# Designing a minibinder for an Immunity protein 35 domain

The target is an Immunity protein 35 domain-containing protein from Hyphomicrobiales, possibly just one domain of it: MDVHNAAEAETIFRTKFLSTLKHDFVVLETQEHDFGWVFLYTTRRYVETKDPSTLVPGSGPVVVLRNGDVVPLTTSAPPDMAIAAFEADWRKAQGR

The starting binder is a 69-residue miniprotein: SVKERALRYFEQKLREAGFSDLEEIREIAEKLYEGAEEDIEEAKSEEEVYEILDSAFFQFVRIYSELRQ

Folding the sequences together gives this model.
């Protein structure tokens, strides 16, 4: 399946990943990259209250590849590092 | 206890990230622990506990920096 834009990627992210989770999550940020789109998300309650106790551990960056695959990234590193590491691995797989 | 170690870890990480107000640091650490408590109780190893703590902390710092500006 070819994913052509952020809106299609978000639909896939919501239906394949968020729908499997029990919390009410909202998308904070969508980043477009050569490999696809990265979604950063958190609970609606955190957005409304700014209360750190409403954050859910394990809500790390999630990639939707241009082929529709969904890849959750490590949550135990800064998000920017997790994304950069994924991109490096992706480029290595591409350019080989 | 696991809680005491988690709070000290969060406090240390907050100081390393540039927080300097002791009362603010303690309050944030307590709230981060509250959000992570169920996952910590289910953890199977000390390594898994620290992965959970890191996850909570890095998520907080990412979002916190956006909200302060």
């Amino acid at each position: 399946m070819d994913v052509h834009n952020a809106a299609e990627a978000e639909t896939i992210f919501r239906t394949k990943f968020l729908s499997t989770l029990k919390h009410d999550f909202v998308v904070l940020e969508t980043q477009e990259h050569d490999f696809g789109w990265v979604f950063l998300y958190t609970t609606r309650r955190y957005v409304e209250t700014k209360d750190p106790s409403t954050l859910v551990p394990g809500s790390g960056p999630v990639v939707v590849l241009r082929n529709g695959d969904v890849v959750p990234l490590t949550t135990s590193a800064p998000p920017d590092m997790a994304i950069a590491a994924f991109e490096a691995d992706w480029r290595k797989a591409q350019g080989r | 206890s696991v809680k005491e170690r988690a709070l000290r870890y969060f406090e240390q990480k907050l100081r390393e990230a540039g927080f300097s107000d002791l009362e603010e640091i303690r309050e944030i650490a307590e709230k981060l622990y509250e959000g992570a408590e169920e996952d910590i109780e289910e953890a199977k190893s000390e390594e898994e506990v620290y992965e959970i703590l890191d996850s909570a902390f890095f998520q907080f710092v990412r979002i916190y920096s956006e909200l302060r500006q």

The site consists largely of two proline-containing stretches of the target, Lys50 to Ser59 and Thr75 to Pro79, along with the strand residues Leu28, Glu29, Leu40 and Thr42 and the helical Tyr46. The binder meets it with its second and third helices.

All structures and binding changes here come from a computational model, and none was measured. Each trial mutates the reference, meaning the best design so far.

Trial 1. Aspartate goes in place of the binder's Ser55, a third-helix residue that hydrogen-bonds to the backbone of target Gly58 and rests against Thr75. Predicted affinity falls, and the model cannot place the variant reliably. A larger, charged group probably fits poorly this close to the target's backbone.

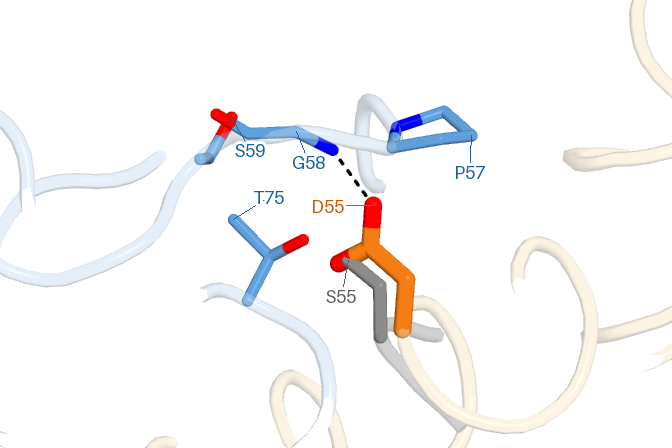
Aspartate (orange) in place of Ser55 (gray), with target Pro57, Gly58, Ser59 and Thr75 in blue. These views use one predicted model apiece and draw its polar contacts as dashes; the text follows the consensus of the predictions, so the two can differ.

Trial 2. Tyrosine replaces Lys31 on the binder's second helix, where the lysine forms a salt bridge with target Asp51 and lies against Pro52 and Ser53. The variant underperforms in silico. Its position on the target is uncertain, but a neutral ring cannot supply the charge pairing, which may explain the loss.

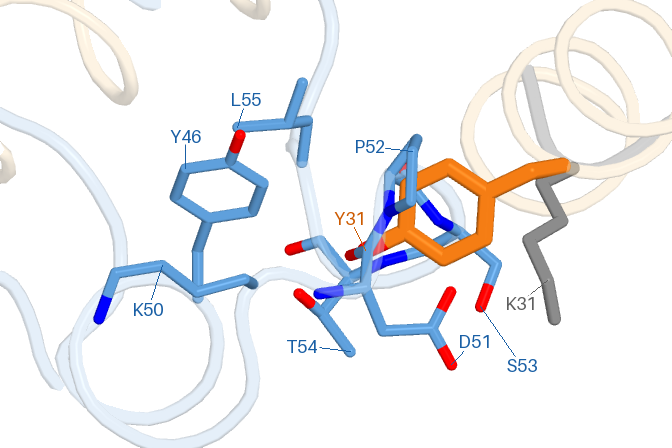
Tyrosine in place of Lys31, laid onto the earlier design's pose near target Asp51, Pro52 and Ser53.

Trial 3. The binder takes arginine in place of Ile52, which touches target Pro57, and isoleucine in place of Phe60, which touches Pro52 and Leu55. The predicted effect is negative, with no dependable binding arrangement. Adding charge or removing a ring could each disturb this nonpolar packing.

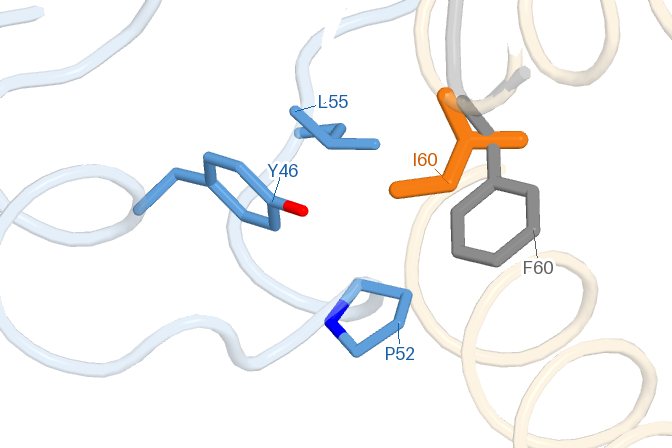
Isoleucine in place of Phe60, with target Tyr46, Pro52 and Leu55.

Trial 4. Threonine replaces the binder's Lys31, the partner of target Asp51, and phenylalanine replaces Arg62, which pairs with target Glu29 and contacts Pro79. Predicted affinity is lower, and the docking is unresolved. Losing the lysine could be enough, given trial 2, so this says little about the phenylalanine.

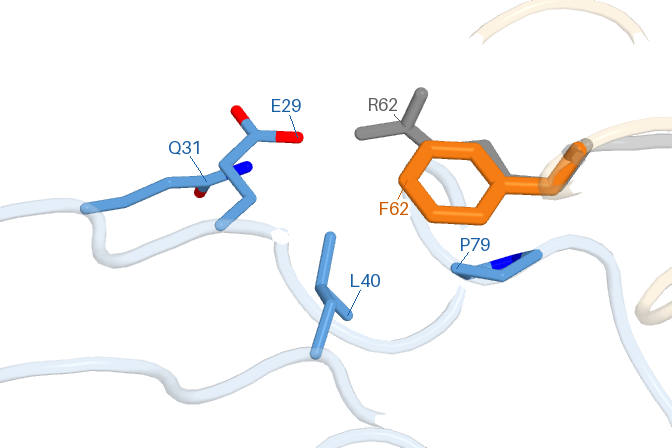
Phenylalanine in place of Arg62, with target Glu29, Leu40 and Pro79.

Trial 5. Three binder mutations come together: isoleucine in place of Leu32, which rests on target Pro52; aspartate in place of Ser55, beside target Gly58; and alanine in place of Arg62, the partner of target Glu29. The result is inferior by the score and has no trustworthy placement. The aspartate was unfavorable alone, leaving the other mutations hard to judge.

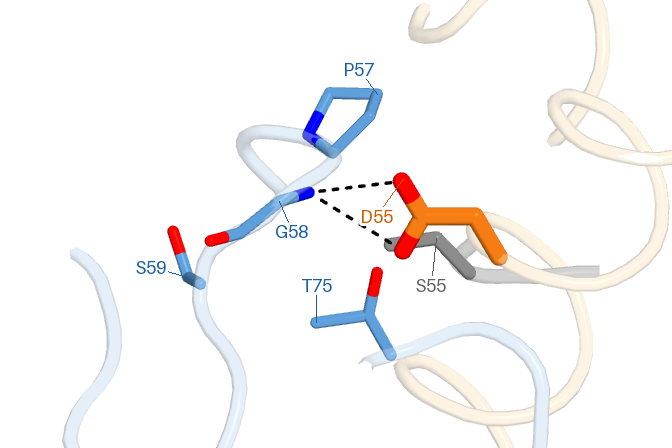
Aspartate in place of Ser55, with target Pro57, Gly58 and Thr75.

Trial 6. Leucine replaces the binder's Ala36, which only grazes target Pro57, and glutamate replaces Ser55, with its hydrogen bond to target Gly58. Predicted affinity falls, and no clear complex emerges. A longer acid may fit no better than aspartate, though the leucine could also contribute.

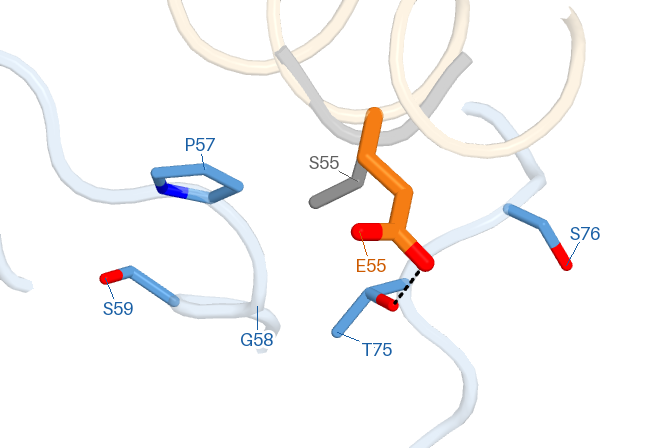
Glutamate in place of Ser55, with target Gly58, Thr75 and Ser76.

Trial 7. The binder gets aspartate in place of Glu51, at the fringe of target Ser76; lysine in place of Ser55, next to target Gly58; and histidine in place of Phe58, which covers target Ser76, Ala77 and Pro78. This combination underperforms in silico, and its orientation is uncertain. Both charges have now fared poorly at binder position 55, hinting at limited room, although the histidine also makes a packing ring more polar.

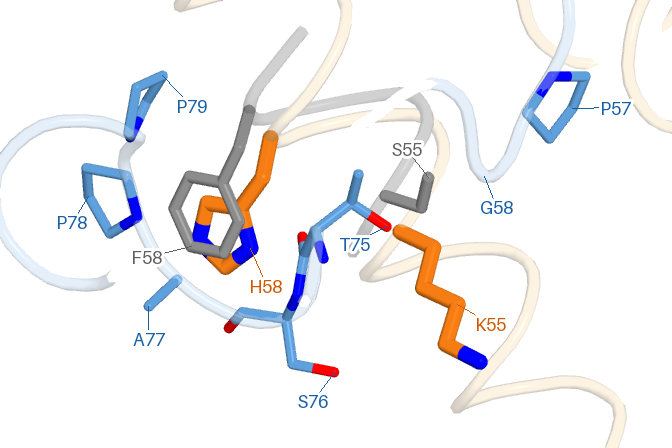
Lysine in place of Ser55 and histidine in place of Phe58, with target Gly58 and Thr75 to Pro79.

Trial 8. Methionine goes in place of Ala56, a third-helix binder residue that scarcely reaches target Pro57. Predicted affinity rises sharply, and this becomes the reference. The methionine lies across target Leu55, Val56 and Pro57, and binder Asp39 now meets Pro57 too. A long, flexible, nonpolar side chain seems to fill space that alanine left empty.

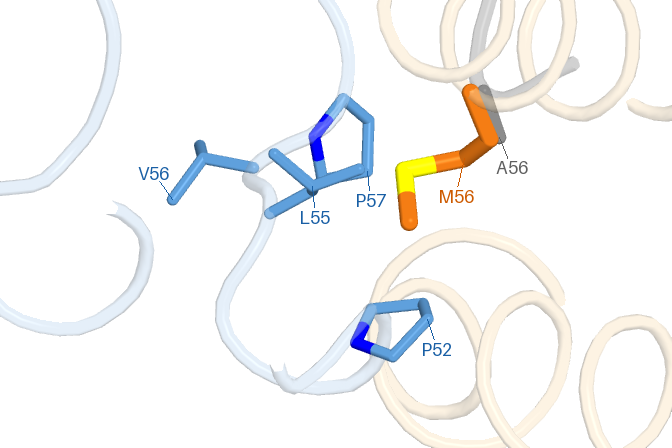
Methionine in place of Ala56, with target Leu55, Val56 and Pro57.

Trial 9. Aspartate replaces the binder's Lys31, paired with target Asp51; asparagine replaces Glu34, against target Ser53; and threonine replaces Ser55, bonded to target Gly58. The predicted effect is strongly negative, and the model settles on no convincing arrangement. Repulsion from Asp51 and crowding by threonine's extra methyl are both plausible, but cannot be separated.

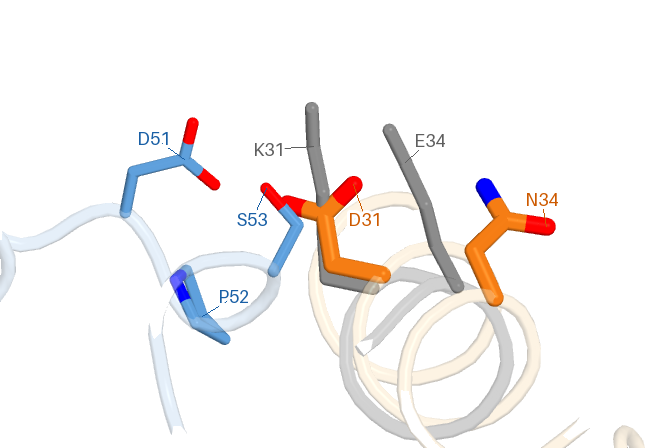
Aspartate in place of Lys31 and asparagine in place of Glu34, with target Asp51, Pro52 and Ser53.

Trial 10. The binder takes phenylalanine in place of Asp39, which touches target Pro57, and histidine in place of Met56, which spans target Leu55 to Pro57. Predicted affinity is much lower. Histidine keeps methionine's neighbors and phenylalanine reaches target Val56 as well as Pro57, but binder Ser55 loses its hydrogen bond, Asp54 leaves target Ser76, and Gln59 shifts from target Leu55 to Ser59. The rigid rings may push the helix out of position.

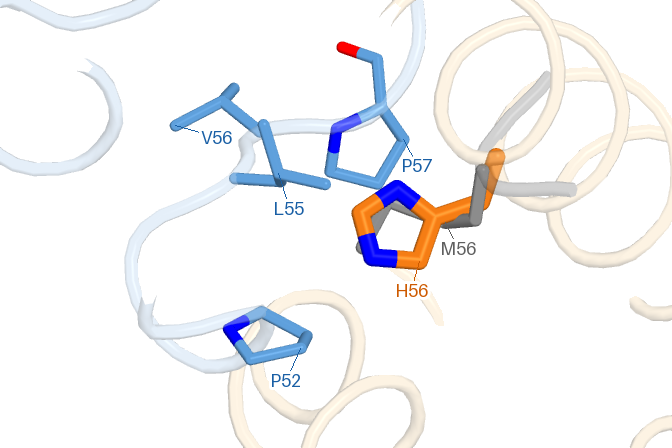
Histidine in place of Met56, with target Leu55, Val56 and Pro57.

Trial 11. Alanine replaces the binder's Gly35, which skims target Ser53, Leu55 and Pro57. Tyrosines replace Phe58, over target Ser76 to Pro78, and Phe60, against target Pro52 and Leu55. Predicted affinity is essentially unchanged, so the reference stays. The rings keep their partners and alanine meets target Ser53, while binder Ile52 loses target Pro57 and Met56 loses Val56. The hydroxyls appear tolerated, though gains and losses could be cancelling.

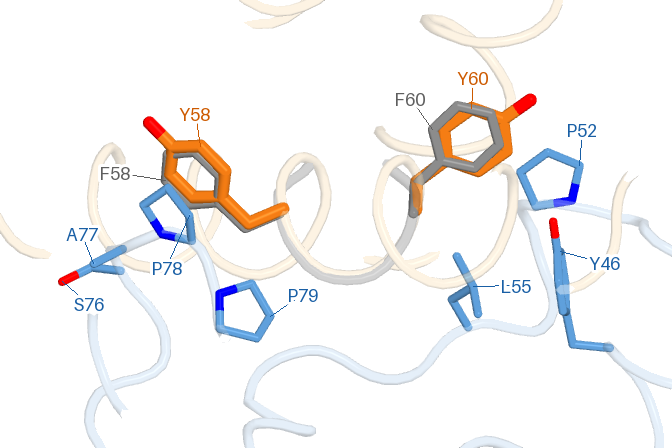
Tyrosines in place of Phe58 and Phe60, with target Pro52, Leu55 and Ser76 to Pro78.

Trial 12. Glutamate replaces the binder's Lys31, the partner of target Asp51; phenylalanine replaces Ile52, on target Pro57; and leucine replaces Ile63, against target Leu28, Thr42 and Tyr46. The variant is inferior by the score. The new nonpolar residues keep the old contacts, but binder Gln59 and Phe60 come away from target Leu55. Glutamate puts a negative charge beside target Asp51, making repulsion a likely contributor.

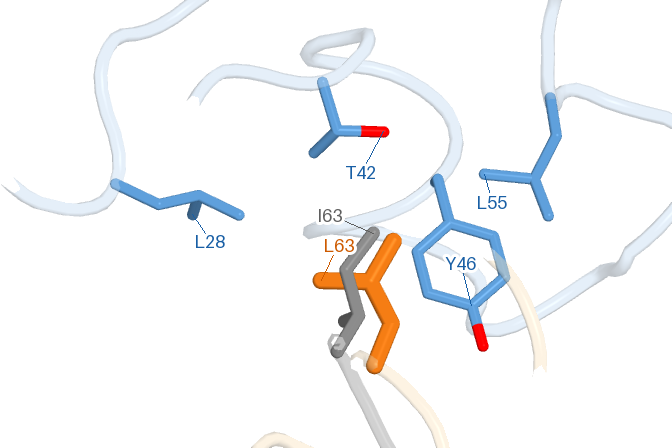
Leucine in place of Ile63, with target Leu28, Thr42 and Tyr46.

Trial 13. The binder gets alanine in place of Gly35, just within reach of target Ser53, and aspartate in place of Leu67, which leans on target Lys50. The pair outperforms in silico and becomes the reference. Aspartate forms a salt bridge with Lys50 and a hydrogen bond to target Tyr46, and alanine sits against Ser53, although binder Leu32 loses target Pro52 and Met56 loses Val56. Charge pairing and alanine's preference for helices could both help.

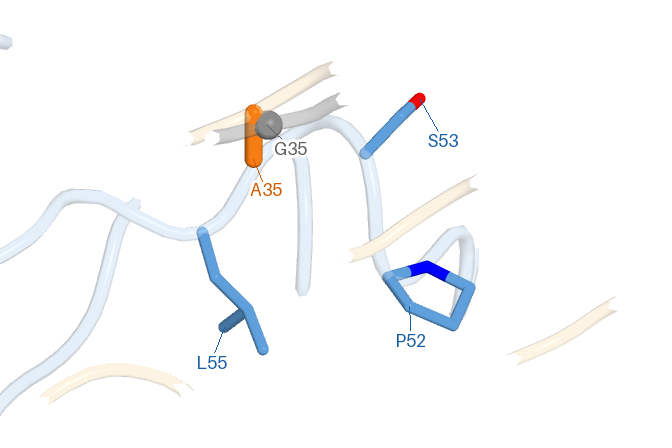
Alanine in place of Gly35, with target Pro52, Ser53 and Leu55.

Trial 14. Leucine alone goes in place of the binder's Ile63, which contacts target Leu28, Thr42 and Tyr46. The predicted effect is neutral, and the reference is kept. Leucine trades Leu28 for target Leu55, while binder Leu32 regains target Pro52 and Arg62 reaches Leu40. This patch apparently accepts either branched shape.

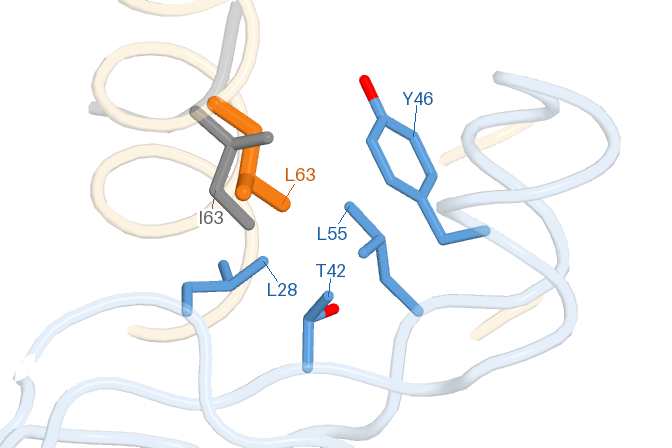
Leucine in place of Ile63, with target Leu28, Thr42, Tyr46 and Leu55.

Trial 15. Phenylalanine replaces the binder's Arg62, here paired with target Glu29 and Asp80 and touching Pro79. Leucine replaces Ile63, beside target Leu28, Thr42 and Tyr46, and arginine replaces Ser65, which has no lasting target contact. Predicted affinity is higher, and all three mutations carry forward. The ring packs against target Leu40 and Pro79, leucine sits as in trial 14, and Arg65 makes no stable contact. Nonpolar packing may outweigh the lost salt bridges, which would point to the loss of binder Lys31 as the trouble in trial 4, but phenylalanine's share is not isolated.

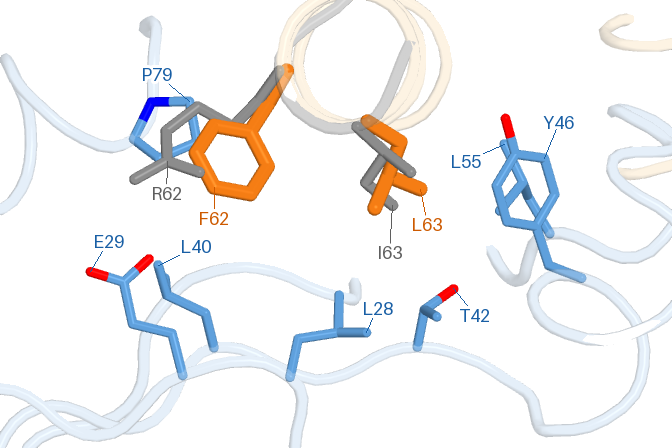
Phenylalanine in place of Arg62 and leucine in place of Ile63, with target Leu40, Thr42, Tyr46, Leu55 and Pro79.

Trial 16. Proline replaces the binder's Ala35, against target Ser53, and aspartate replaces Phe60, against target Pro52 and Leu55. Predicted affinity falls steeply. Proline still touches Ser53, but aspartate keeps only Leu55, and binder Asp39, Asp54 and Gln59 lose their packing on target Pro57, Ser76 and Leu55, respectively. Proline may distort the second helix, and a charge is probably costly on this nonpolar surface.

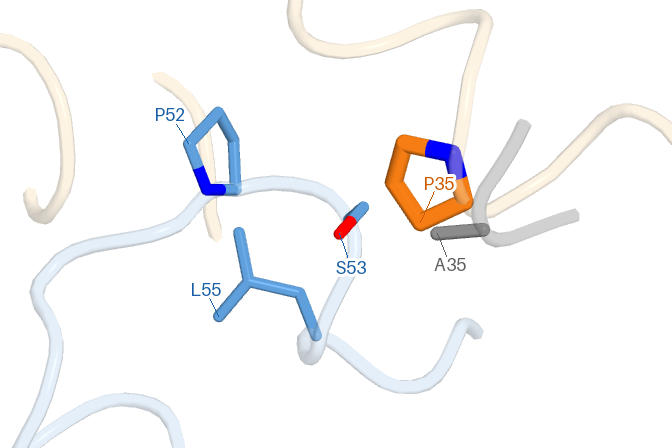
Proline in place of Ala35, with target Pro52, Ser53 and Leu55.

The best design comes from trial 15 and carries Ala35, Met56, Phe62, Leu63, Arg65 and Asp67. Its interface is modelled with confidence, and its predicted affinity is far higher than at the start.

Its sequence is: SVKERALRYFEQKLREAGFSDLEEIREIAEKLYEAAEEDIEEAKSEEEVYEILDSMFFQFVFLYREDRQ

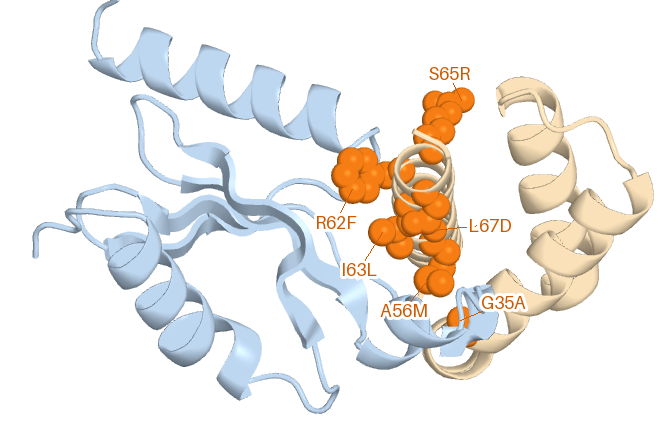
The final complex, with the target pale blue, the binder pale orange and the mutated side chains as orange spheres.

For this target, the predictions favor a nonpolar face on the binder's third helix. The clearest gain comes from flexible methionine at position 56, over target Leu55 and Pro57. Around it, they favor phenylalanine or tyrosine at binder positions 58 and 60, against target Pro78 and Pro52, and leucine or isoleucine at 63, against target Thr42 and Tyr46. Phenylalanine at 62 and alanine at 35 also look useful, though only combinations support them.

The favored polar contacts are binder Lys31 with target Asp51, the small Ser55 with the target's Gly58 backbone and, more tentatively, Asp67 with target Lys50. Binder Gln59 also hydrogen-bonds to the backbone of target Val56, but was never varied.

The predictions argue against removing the positive charge at binder position 31 or enlarging Ser55. On evidence from combined mutations, they also disfavor histidine at 56, an acid at 60 and proline at 35.